Scientist: The target is a BLUF domain-containing protein from Pseudomonadota.

Target sequence: MSINQLVYVSQATRKMSPSDLAGIQDTAKNNNAPLDVTGSLFYNGGWFLQVLEGPVATLDKLYQKIELDPRHKNSRVLYNEPAKFRTFPRWSMNMINLNDRQADKYDELVEVLEAAQANRRIGSAAPAVALLKMFAS

Starting minibinder: NMKIKMLKKQLKSLKKQIDDALERIHILEEAGKPKDAGLIKYLKKYAAKLGLLHVRTQKELNEEEAREAARNQ

Folding the sequences together gives this model.
């Protein structure tokens, strides 16, 4: 088994503009491509949700850097387990920013995933991955 | 608690269905046939719908376990 999927949530330290998100995506692409890491990053309503895919040791080291990024706080790993295949194989980092009409639909997802970590009920990243896959090409 | 047991069983079933849908999408995307684009779109929506149901079912389980913990105080 050669890859894990790592899922985390975090809170943005300020409201992110489209330009801010483009900069975050560019940094992630530059960091991820040479590491054989793929993924998808979702931003909505002051929250980040990210799926990263790659070798487990690589993901652990990368997350240590991500955890220290001042653009977010209170990051929490929800899932870090082996996967059979990459869900986002063509993206060093896909960026999803939902419009306001869809925003409330996904805030519940972020809150439930964050709370699930606190209650030790995280047995699956499947719902986060499925929802992010819907918006990736 | 029978309700807690049922909800855990439902979550396990939902995870399996989501994983199977994602694997099927993976296979179709690797094949890269233009004729499969509509099916891929359908499966993505289907998997996302199951994902939302999993989120809601997990919320219900969390609430039921909180109620049981409160009863045992």
């Amino acid at each position: 088994m050669s890859i894990n999927q790592l899922v985390y949530v975090s809170q943005a330290t300020r409201k992110m503009s489209p330009s801010d998100l483009a900069g975050i995506q560019d940094t992630a692409k530059n960091n991820n491509a040479p590491l054989d890491v793929t993924g998808s990053l979702f931003y909505n309503g002051g929250w980040f949700l990210q799926v990263l895919e790659g070798p487990v040791a690589t993901l652990d080291k990368l997350y240590q850097k991500i955890e220290l990024d001042p653009r977010h706080k209170n990051s929490r790993v929800l899932y870090n387990e082996p996967a059979k295949f990459r869900t986002f194989p063509r993206w060093s980092m896909n960026m999803i920013n939902l419009n306001d009409r869809q925003a409330d639909k996904y805030d519940e997802l972020v809150e439930v995933l964050e709370a699930a970590q606190a209650n030790r009920r995280i047995g699956s990243a499947a719902p986060a991955v499925a929802l992010l896959k819907m918006f990736a090409s | 608690n029978m309700k807690i047991k049922m909800l855990k069983k439902q979550l396990k079933s939902l995870k399996k269905q989501i994983d199977d849908a994602l694997e099927r999408i993976h296979i179709l995307e690797e094949a890269g046939k233009p004729k499969d684009a509509g099916l891929i779109k359908y499966l993505k929506k289907y998997a996302a719908k199951l994902g939302l149901l999993h989120v809601r079912t997990q919320k219900e389980l969390n609430e039921e376990e909180a109620r049981e913990a409160a009863r045992n105080q």

Colleague: All structures and binding effects here are computed, not measured.

Scientist: What does V55L do? Binder V55, on helix 2, packs against target V112.

Colleague: Predicted binding is about the same, so the working design stays. Leucine also reaches target I122 and P127, to no apparent benefit.

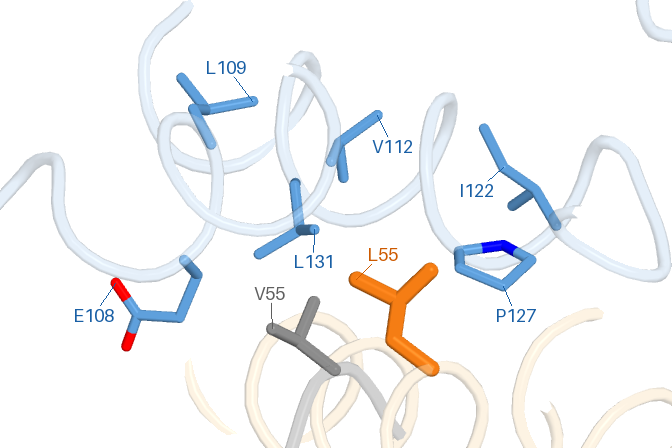
V55L near target V112, I122 and P127, with the old side chain gray, the new orange and target residues blue. Only one of the repeated predictions is pictured each time, with dashes for its possible hydrogen bonds; some don't hold up in repeat predictions, and the text doesn't count them.

Scientist: And L52S, on the same helix? The leucine rests on target L131.

Colleague: It is predicted to strengthen binding greatly, and becomes the working design. Serine lies against target E108 instead. A small polar group probably suits that acidic neighbor better than a bulky hydrophobic one.

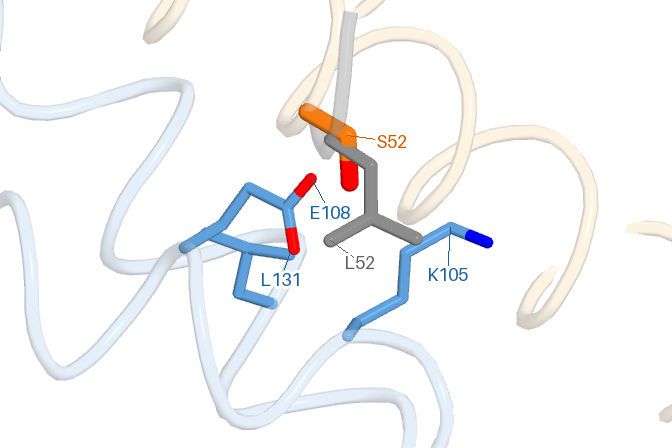
L52S with target K105, E108 and L131.

Scientist: What about E23R, V55I and E65K together? E23 touches target F85, V55 now meets E108, E111 and V112, and E65 forms a salt bridge with R121.

Colleague: They are predicted to weaken binding and are dropped. R23 keeps F85 and I55 adds P127, but K65 has no steady partner. Reversing that charge may be the cost, though this mutant cannot isolate it.

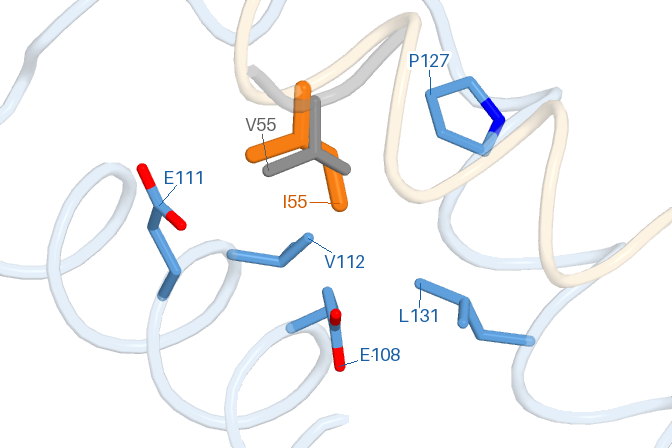
V55I with target E108, E111, V112 and P127.

Scientist: How does E29M fare? This helix 1 glutamate pairs with target K133.

Colleague: Predicted binding weakens, so E29 stays. M29 makes a backbone hydrogen bond to target R90, which apparently cannot replace the salt bridge.

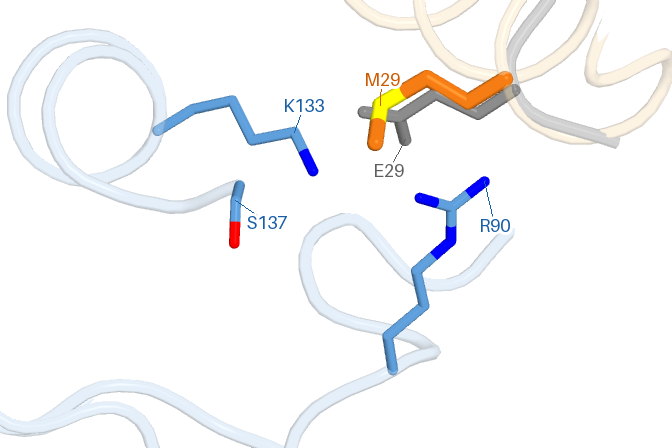
E29M with target R90, K133 and S137.

Scientist: Take A47S, G51A and R56S. A47 grazes target A130, G51 grazes P127, and R56 forms a salt bridge with E108.

Colleague: The trio is predicted to strengthen binding, and all three join the working design. S47 still only grazes A130 and S56 loses steady contact, while A51 packs on P127 and L131. Its methyl may fill a small gap and steady the helix, but the credit belongs to the group.

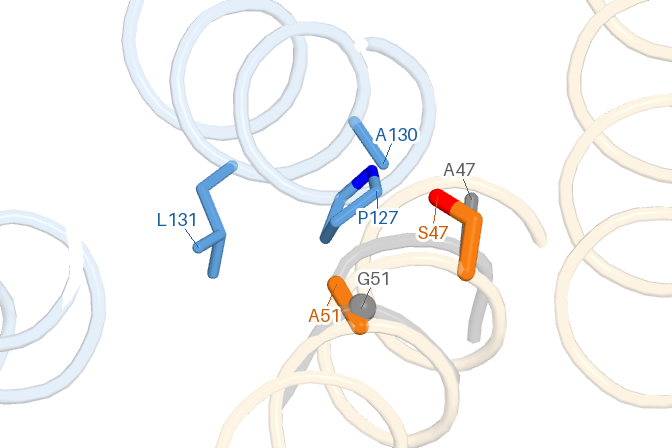
G51A and A47S with target P127, A130 and L131.

Scientist: What about Q58W? Q58 lies along the target loop at R121, I122 and G123, hydrogen bonding to the G123 backbone.

Colleague: The prediction is much weaker binding, so Q58 stays. Tryptophan contacts target V112, A115 and I122, but the G123 bond goes, as does binder N62's bond to R121. Hydrophobic bulk seems a poor trade for those bonds.

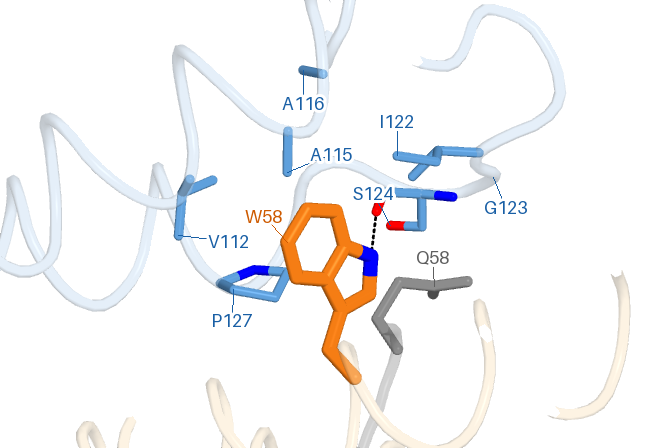
Q58W with target V112, A115, I122 and G123.

Scientist: And K44V, H54M and Q58M? K44 touches target M134, H54 sits on P127, and Q58 holds that loop.

Colleague: This mutant is predicted to weaken binding sharply and is set aside. V44 adds K133 and M54 keeps P127, but M58 retains only I122. Binder S52 and N62 also lose hydrogen bonds, to E108 and R121. Losing the glutamine's amide is a plausible cause, though not isolated.

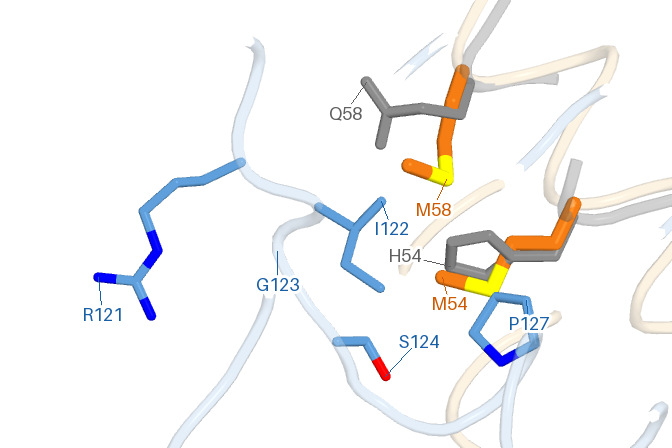
Q58M and H54M with target R121, I122, G123 and P127.

Scientist: Consider I18V, A48I and A51F. The original residues contact target A126, M134, and the P127 and L131 pair, respectively.

Colleague: Predicted binding falls steeply, and none is kept. No reliable bound arrangement emerges, so the new contacts are unknown. Larger side chains replacing the alanines may crowd the target helix.

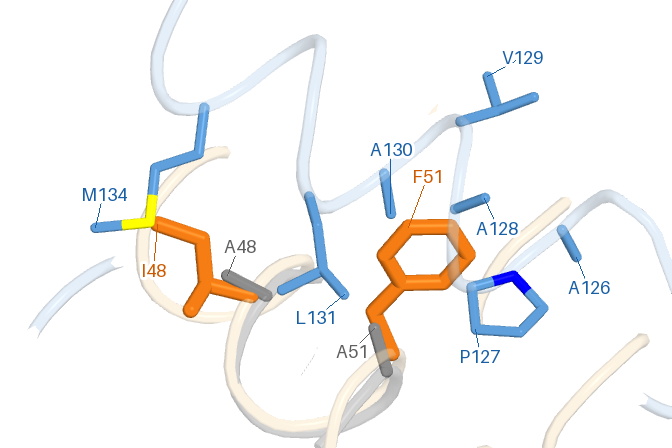
A51F and A48I overlaid on the earlier pose, with target P127, L131 and M134.

Scientist: What of L22Y, V55I and Q58Y? L22 packs against target F85, A130 and K133, V55 against E111, and Q58 against the loop.

Colleague: They are predicted to weaken binding greatly, leaving the working design unchanged. The binder's placement becomes uncertain. Either tyrosine might be too bulky, but the effects cannot be separated.

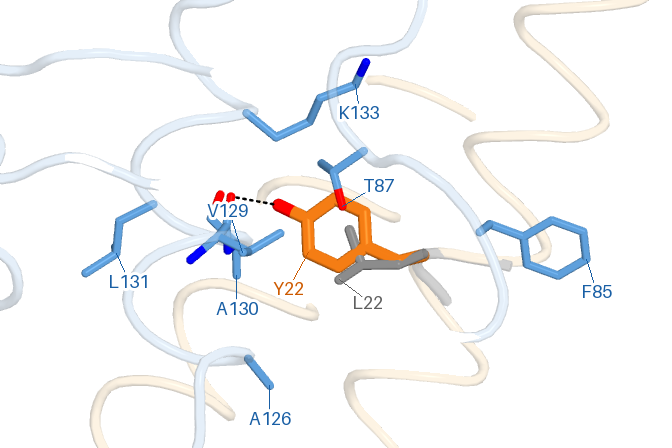
L22Y with target F85, A130 and K133.

Scientist: Suppose S47A restores the original alanine. The serine only brushes target A130.

Colleague: Binding is predicted to weaken, so serine stays. Alanine brushes A130 too, while binder K44 gains a hydrogen bond to the target A136 backbone and A48 meets K105. Serine seems to contribute, but the contacts don't explain how.

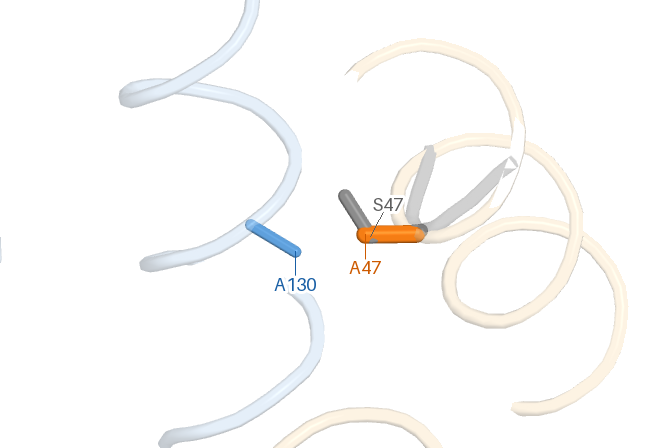
S47A beside target A130.

Scientist: And N62S? The asparagine hydrogen bonds to the backbone of target R121.

Colleague: That is predicted to weaken binding, and N62 is retained. Serine scarcely reaches R121 and is probably too short to make the bond.

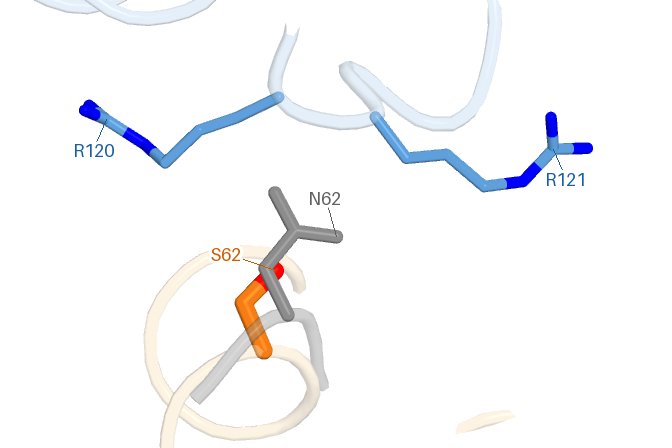
N62S with target R120 and R121.

Scientist: What does A51K do, where alanine meets target P127 and L131?

Colleague: It is predicted to weaken binding severely, with no dependable pose, so alanine stays. A long, charged side chain likely cannot fit this close, nonpolar spot.

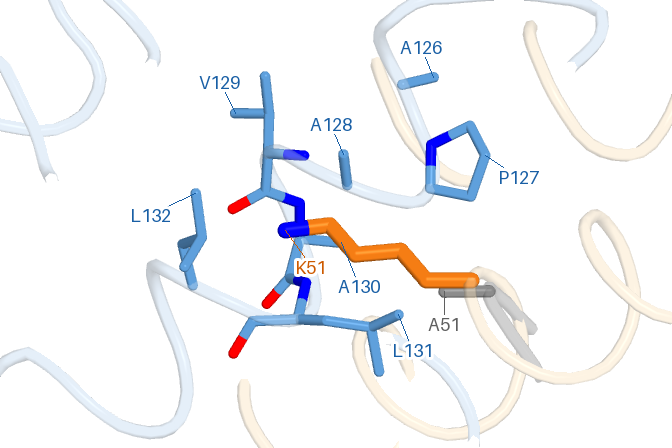
A51K overlaid on the earlier pose, with target P127, A130 and L131.

Scientist: How about I18Y, H26I and H54W? I18 contacts target A126, H26 contacts F85, and H54 contacts P127.

Colleague: Far weaker binding is predicted, and all are discarded. The complex is too uncertain to show contacts. The larger rings at 18 and 54 could hold the helices off the target, though no single mutation can be blamed.

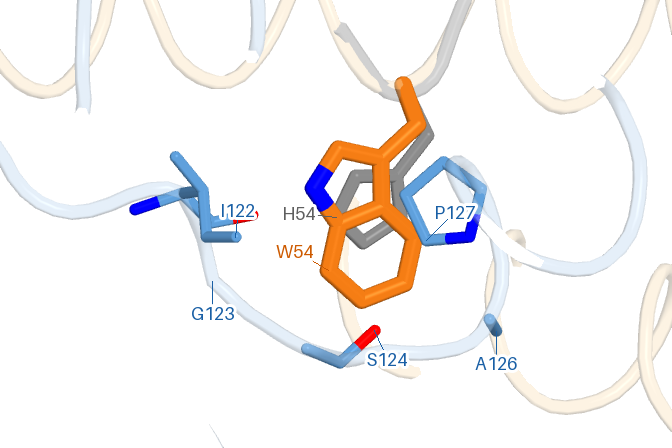
H54W overlaid on the earlier pose, with target I122, A126 and P127.

Scientist: And S52M? The serine packs against target E108 and hydrogen bonds to it.

Colleague: Predicted binding drops a long way, so S52 remains. Methionine gives up E108 for L131, the starting leucine's partner, and binder Q58 loses touch with R121. Both hydrophobic residues trail serine, suggesting that small and polar matters here.

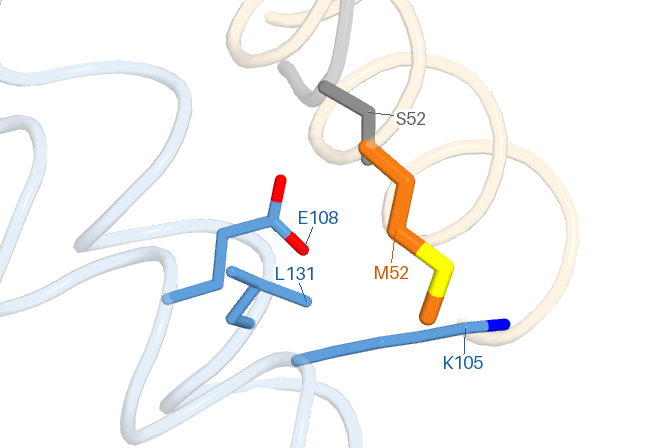
S52M with target K105, E108 and L131.

Scientist: What about Q58R, replacing the glutamine bonded to target G123?

Colleague: It is predicted to weaken binding greatly and is not kept. Arginine bonds to the I122 backbone instead and loses the packing along the loop. Hydrogen bonding alone seems insufficient; glutamine's length and neutral amide probably both matter.

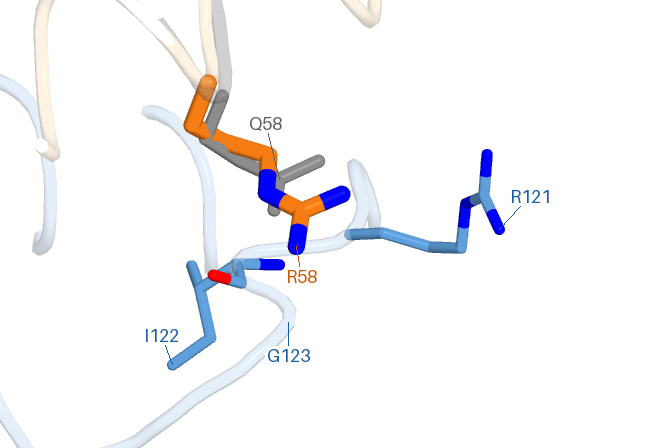
Q58R with target R121, I122 and G123.

Scientist: Take I18D, on helix 1, where isoleucine covers target A126.

Colleague: The predicted loss of binding is large, with no convincing pose, so I18 stays. Aspartate would probably bury a charge against a nonpolar surface, which is costly without a partner.

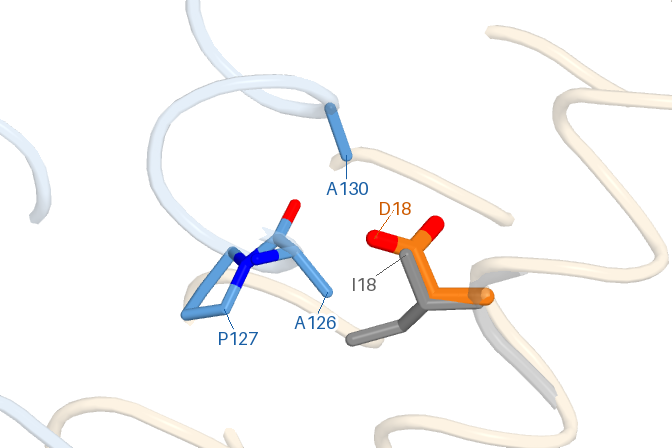
I18D overlaid on the earlier pose, with target A126, P127 and A130.

Scientist: And V55Y? The valine lies against target E111.

Colleague: Binding is predicted to weaken sharply, so valine is kept. Tyrosine adds target V112 and A115 and hydrogen bonds to R120, yet binder Q58 loses its packing on G123. Leucine was tolerated in the starting design, but a ring may be large enough to disturb the neighboring loop contact.

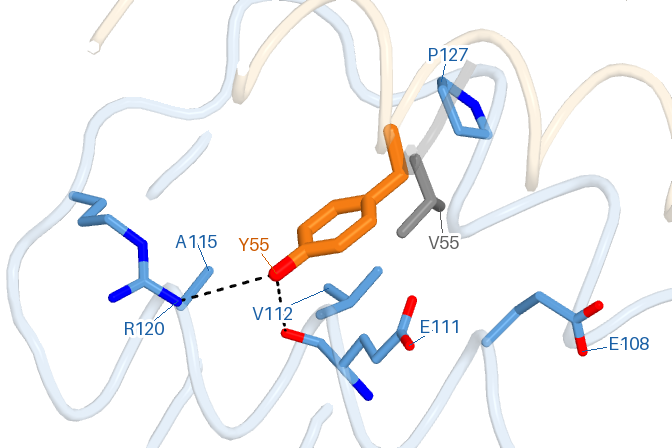
V55Y with target E111, V112, A115 and R120.

Scientist: What about D19E, L22K and A51Q? D19 grazes target F85 and A126, L22 packs on F85, A130 and K133, and A51 on P127 and L131.

Colleague: Together they are predicted to weaken binding greatly, and are dropped. No trustworthy pose remains. Polar groups at the nonpolar contacts of 22 and 51 are the likely trouble, though neither is isolated.

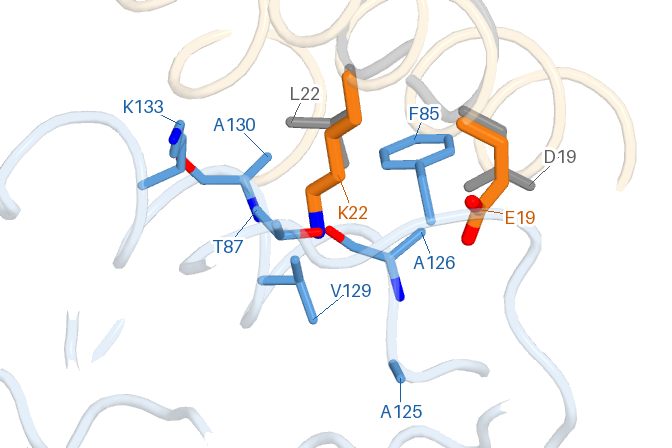
L22K and D19E overlaid on the earlier pose, with target F85, A126, A130 and K133.

Scientist: Which design is best overall?

Colleague: The one carrying A47S, G51A, L52S and R56S. It has a confidently modelled interface and is predicted to bind far more strongly than the start.

Final sequence: NMKIKMLKKQLKSLKKQIDDALERIHILEEAGKPKDAGLIKYLKKYSAKLASLHVSTQKELNEEEAREAARNQ

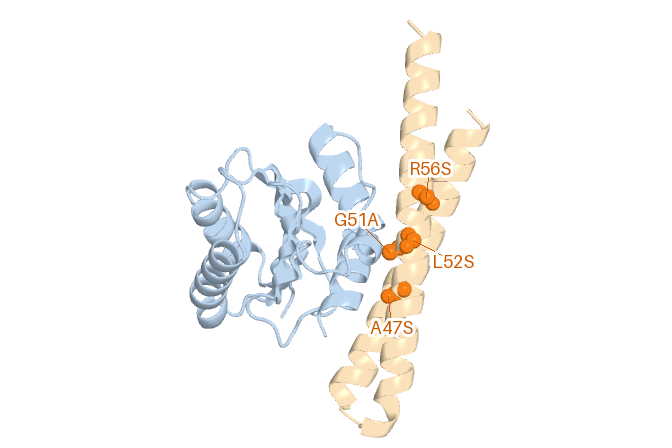
The final complex, with the target pale blue, the binder pale orange and changed side chains as orange spheres.

Scientist: So what does this target want from a binder?

Colleague: The predictions favor close nonpolar packing flanked by well-placed polar groups. Binder I18 covers target A126, L22 meets F85, A130 and K133, and little A51 fits against P127 and L131. H26, A48 and H54 add packing, although they were only changed in groups.

Position 52 favors a small hydrogen-bonding residue facing target E108, and 29 an acid facing K133. The amides of Q58 and N62 suit the target backbone at G123 and R121. Position 55 does best with a modest aliphatic side chain, and 47 prefers serine to alanine for unclear reasons.

The predictions argue against charge at 18 or 51, long hydrophobic residues at 52, an aromatic ring at 55, and replacing Q58 or shortening N62. Extra contacts are not expected to help when they displace these interactions.